# Nanobody edits against a Cyclobacteriaceae 4'-phosphopantetheinyl transferase

A histidine on a surface loop, touched by all three CDRs of the starting nanobody, was the landmark of this site. The target was a 4'-phosphopantetheinyl transferase superfamily protein from Cyclobacteriaceae, or possibly one domain of it. Every structure here was predicted, and every change in binding was a computer model's judgement of those structures, never a measurement.

Target: MKSFIGTDIESIERFQRLWTKKPHLLEKLFFSSELEKAKSSNHSAKHLTGLWCAKEAVLKAFAPVLELEVTLIEITKNPKGYPEAIIHHSEISSINYHLSISISHTGEMATATALVQILR

Starting nanobody: QVQLQESGGGLVQAGGSLRLSCAASGNISSSATMGWYRQAPGKERELVAGIVEGDRTFYADSVKGRFTISRDNAKNTVYLQMNSLKPEDTAVYYCAVRDYYYGVSVLEFDYWGQGTQVTVSS

Numbering ran sequentially along each chain, without an antibody scheme. The histidine was target H88, which hydrogen-bonded to binder T33 and lay against binder V52, F58 and L107. A script chose the edits, all in the binder, and each candidate was built on and compared with the incumbent, the best design so far.

1. Y100R with V106S, both in CDR3, ranked far higher and became the incumbent. Y100 had rested against target S33, whereas the arginine found no steady partner. Position 106 went from grazing target I86 to grazing target Y97. The binder also lost the salt bridge from R98 to target E74 and the packing of L107 on target I86. These contacts did not explain the gain, and neither edit could be credited alone.

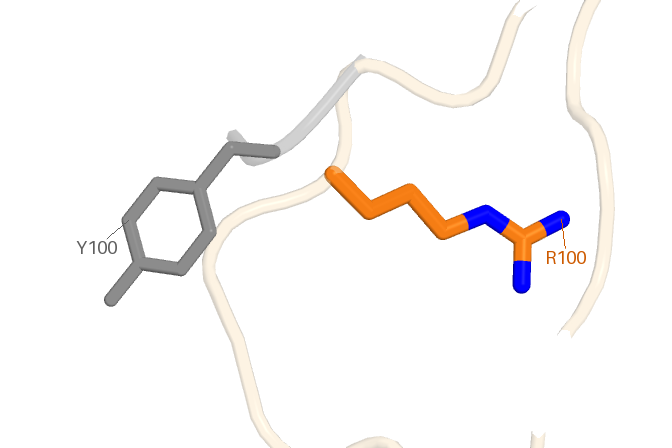
Y100R, with the old binder laid onto the new pose and no target residue near enough to draw; close-ups show old side chains in gray, new ones in orange and target residues in blue. These views use one predicted model apiece and draw its polar contacts as dashes; the text counts only contacts that most of the models share.

2. T33E in CDR1 with S105P in CDR3 ranked far lower. T33 had hydrogen-bonded to target H88, and the backbone of S105 to target Y97; the candidate could not be placed reliably. Glutamate may have been too long beside the histidine, or proline, which is rigid and lacks an amide hydrogen, may have disturbed CDR3.

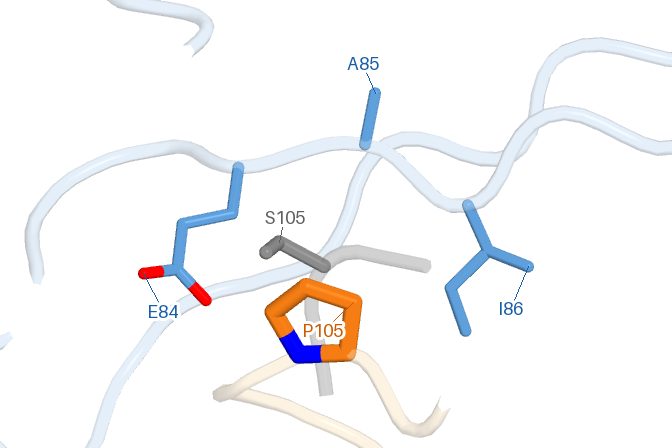
S105P laid onto the earlier pose, beside target E84, A85 and I86.

3. The single CDR2 edit E53Y ranked far lower. The glutamate had packed against target F31 and S32 and hydrogen-bonded to both the backbone and side chain of that serine. With tyrosine, no dependable pose emerged. A bulky ring probably could not reproduce the carboxylate's paired hydrogen bonds.

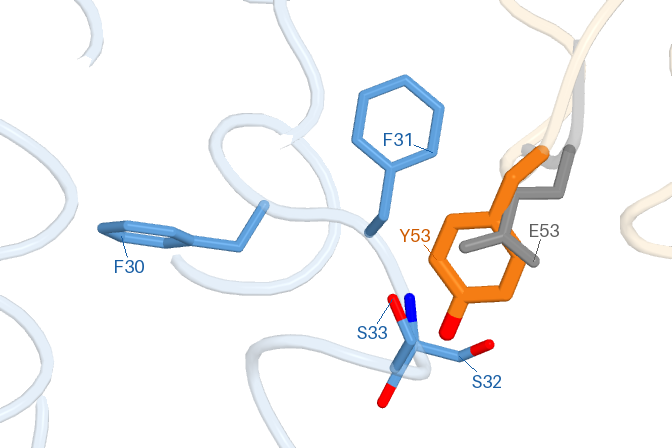
E53Y laid onto the earlier pose, with target F30, F31, S32 and S33.

4. Pairing F58H in CDR2 with L107Y in CDR3 gave a far lower rank. F58 had lain across target L72, H88, H89 and S90, and L107 against target H88 and I92. The candidate's placement was uncertain. Both edits added polarity next to target H88, which plausibly spoiled the nonpolar packing there.

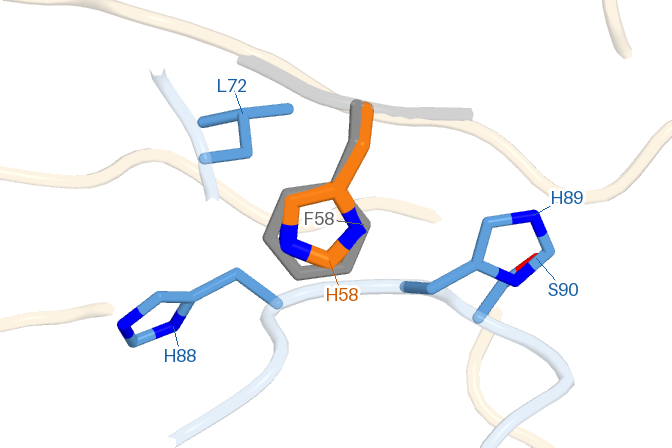
F58H with target L72, H88, H89 and S90.

5. Y59F in CDR2 with G103R in CDR3 ranked far lower. Position 59 went from brushing target S90 to making a backbone hydrogen bond with it, but neighbouring F58 lost its packing on that serine. G103 had just reached target E84, and the arginine held no steady contact despite its complementary charge. The lost packing or a less flexible CDR3 may have been responsible.

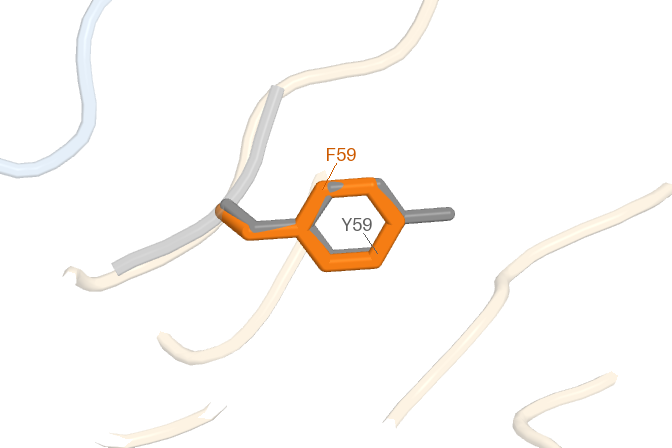
Y59F, with no target residue close enough to draw.

6. With R56E and F58Q together in CDR2, the candidate ranked far lower. R56 had hydrogen-bonded to the backbone of target F30 and T71, and F58 had covered target L72 and the H88 loop. The model settled on no convincing pose. Glutamate cannot donate to backbone carbonyls as arginine does, and glutamine lacks a flat nonpolar face, so either loss could have mattered.

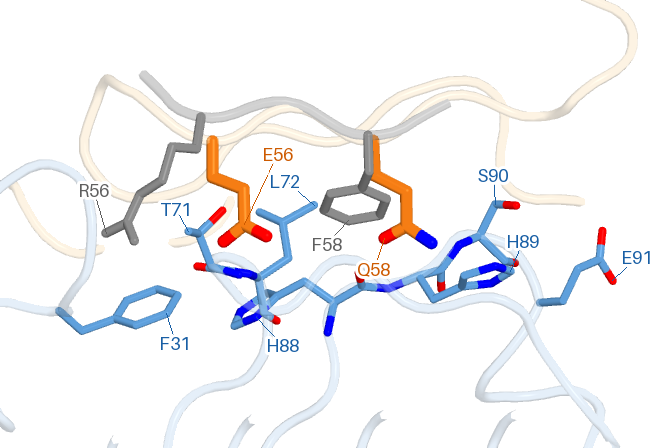
R56E and F58Q laid onto the earlier pose, with target F31, T71, L72 and H88 to E91.

7. The adjacent CDR3 edits S106G and L107F ranked far lower. Position 106 lost its faint touch on target Y97. The phenylalanine packed on target I86 in place of leucine's partners, target H88 and I92, and binder F58 came off target S90. The larger ring may have fitted the leucine's niche poorly, though the glycine could also have loosened the loop.

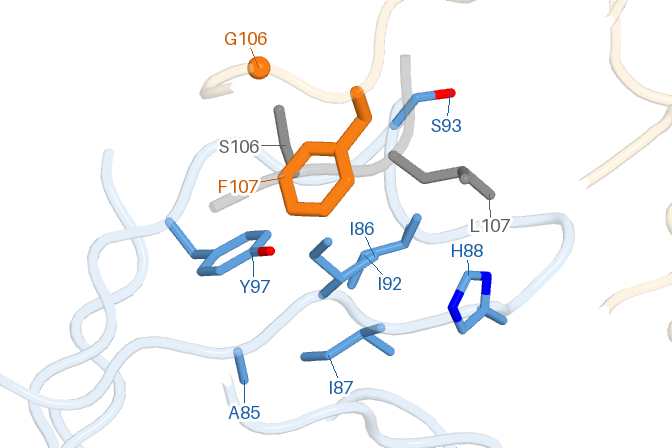
L107F and S106G, with target A85 to H88, I92, S93 and Y97.

8. G54R in CDR2 with V104T in CDR3 ranked higher and took over as incumbent. Where glycine had made no lasting contact, R54 packed against target E27, a helix residue, and formed a salt bridge with it. Position 104 exchanged slight contact with target A85 and I86 for a backbone hydrogen bond to target E84. Either new polar interaction could have helped.

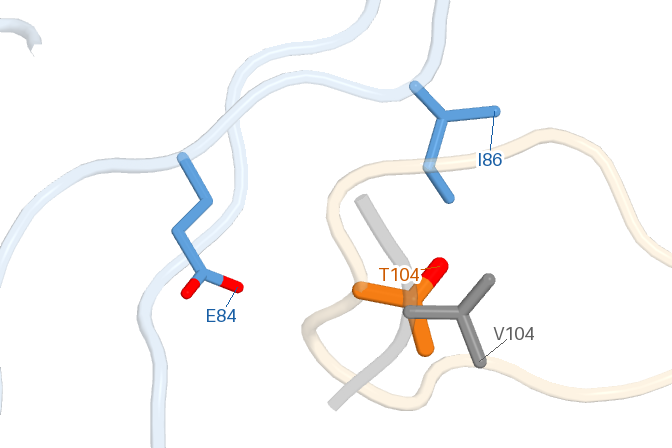
V104T beside target E84 and I86.

9. Combining R56A in CDR2 with Y101L in CDR3 produced a far lower rank. In the incumbent, R56 had hydrogen-bonded to the backbone of target K28, and Y101 had leaned on target S33. No trustworthy pose remained. Alanine could not reach that backbone, a likely cost, although the tyrosine's loss may have contributed.

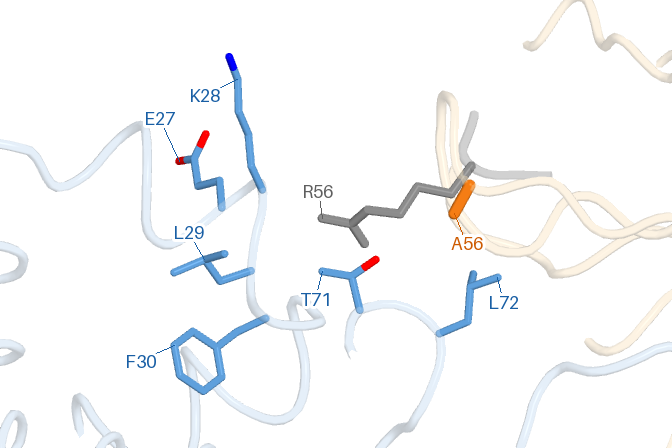
R56A laid onto the earlier pose, with target E27 to F30, T71 and L72.

10. T104G, alone in CDR3, ranked higher and became the incumbent. The backbone hydrogen bond at this position moved from target E84 to target T76, also a strand residue. Since the bond needed no side chain, glycine's freedom probably let the loop settle more comfortably against the target.

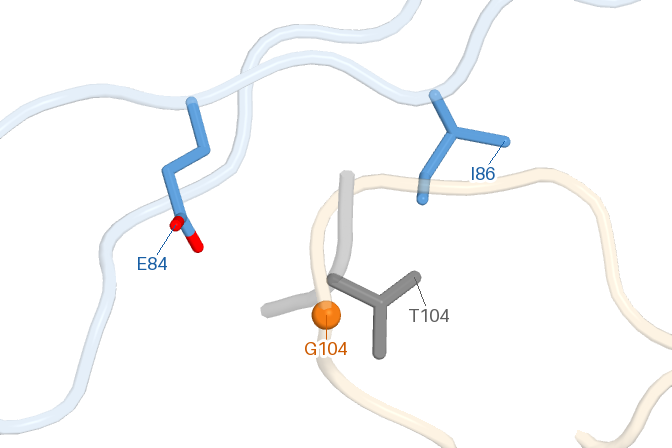
T104G beside target E84 and I86.

11. The CDR3 pair S105N and E108V ranked about the same, so the incumbent stayed. Asparagine packed on target E84 as serine had, and position 108 had no regular partner before or after. Binder D61 came close to the like-charged target E91, without an evident net cost.

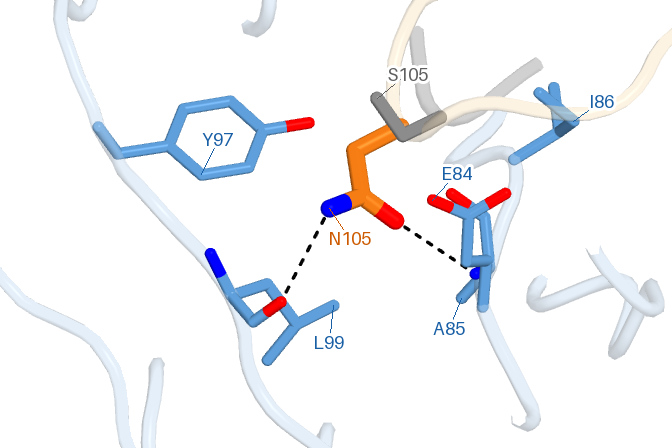
S105N with target E84, A85, I86, Y97 and L99.

12. Y59R in CDR2 with S105W in CDR3 ranked far lower. Position 59 kept its backbone hydrogen bond to target S90, but tryptophan lost serine's packing on target E84, and the pose shifted. Binder R56 gained packing on target F31 and hydrogen bonds to the backbone of target E27 and F30. Meanwhile binder R54 lost its packing and backbone bond with target E27, and binder V52 left target L72. Tryptophan may have been too large for a place that had accepted serine and asparagine.

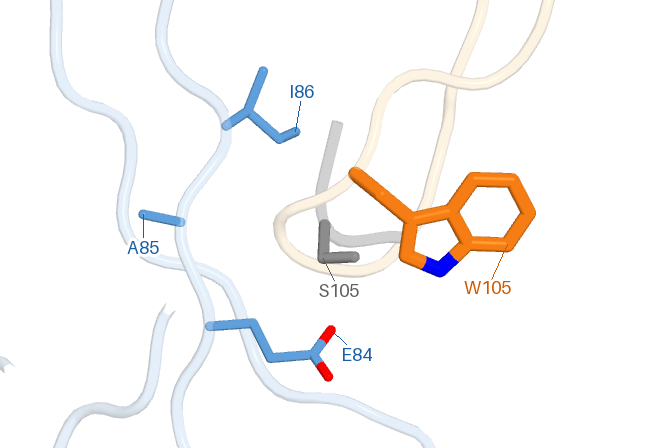
S105W with target E84, A85 and I86.

13. On its own, Y101R in CDR3 ranked far lower. The tyrosine had no steady target contact in this incumbent, yet the candidate yielded no reliable pose. The contacts offered no explanation.

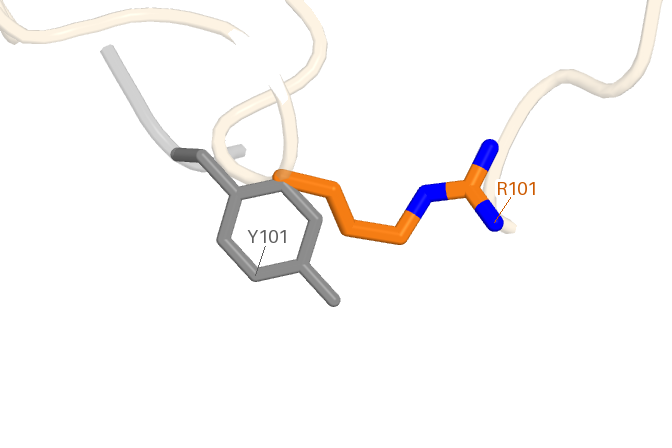
Y101R, with no target residue within drawing range.

14. S31I in CDR1 ranked level with the incumbent and was not kept. Serine had skimmed target S32, and isoleucine engaged nothing consistently. Binder R98 regained its salt bridge to target E74, while binder R54 lost its hydrogen bond to the backbone of target E27, changes that may have offset each other.

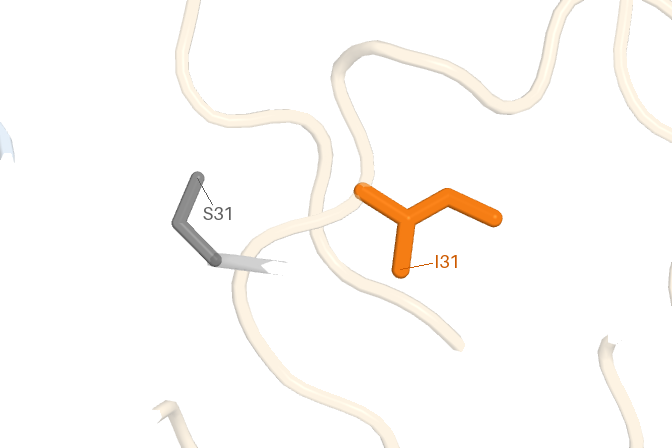
S31I, with the old binder laid onto the new pose and no target residue near enough to draw.

15. D99L with S105N, both in CDR3, left the rank essentially unchanged, and the incumbent remained. Position 99 had no stable contact in either form. N105 added a hydrogen bond to its packing on target E84, while binder R54 again lost its bond to the backbone of target E27. The extra hydrogen bond brought no net benefit in this pairing.

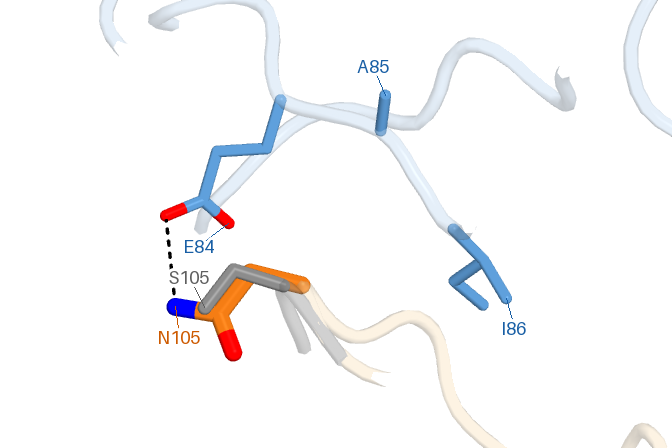
S105N with target E84, A85 and I86.

16. Y101R with E108V in CDR3 ranked about the same and was not adopted. Neither position held a steady target contact before or after. Since Y101R alone had ranked far lower, its effect apparently depended on position 108, or the prediction was unstable there; the contacts could not distinguish these readings.

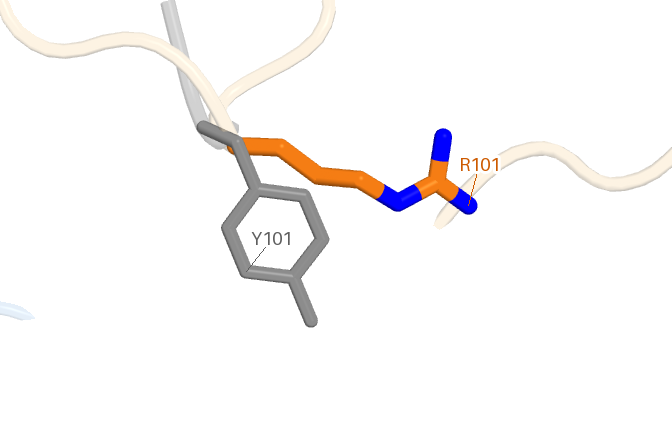
Y101R, with no target residue close enough to show.

The best design was candidate 10, which carried G54R, Y100R, V104G and V106S relative to the start. It ranked far higher than the starting nanobody, and its interface was predicted with confidence.

Final nanobody: QVQLQESGGGLVQAGGSLRLSCAASGNISSSATMGWYRQAPGKERELVAGIVERDRTFYADSVKGRFTISRDNAKNTVYLQMNSLKPEDTAVYYCAVRDRYYGGSSLEFDYWGQGTQVTVSS

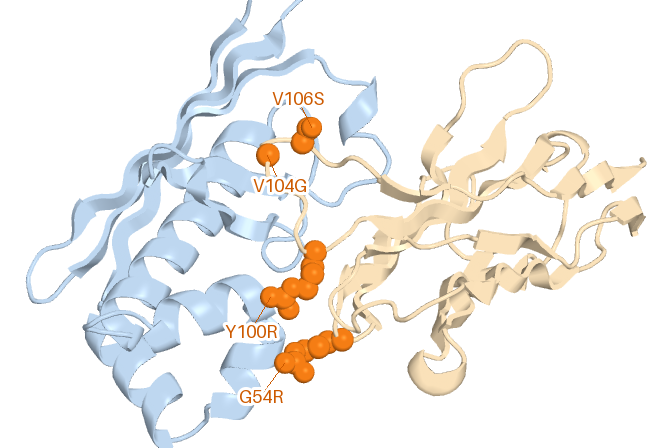
The final complex, with the target in pale blue, the binder in pale orange and side chains that differ from the start as orange spheres.

The predictions favored a binder that enclosed target H88, with a small hydrogen-bonding T33 and nonpolar V52, F58 and L107. F58 also covered target L72, H89 and S90, and L107 reached target I86 and I92. Binder L47 and the backbone of Y59 held target S90. Polar replacements at 58 and aromatic ones at 107 ranked far lower, though always alongside another edit.

The rest of CDR2 was best served by long, charged side chains: E53 bonding to target S32, R54 pairing with target E27, and R56 reaching target T71 and the backbone of K28. Tyrosine at 53 was the clearest thing to avoid, and both candidates that removed R56 also fared badly.

Along the target's strands, the predictions favored a compact CDR3, with glycine at 104 near target T76 and serine or asparagine at 105 against target E84. Candidates with proline or tryptophan at 105, or arginine at 103, ranked far lower. R100 and S106 came with the large early gain, for reasons the contacts left open, and replacing Y101 was risky despite its lack of a steady partner.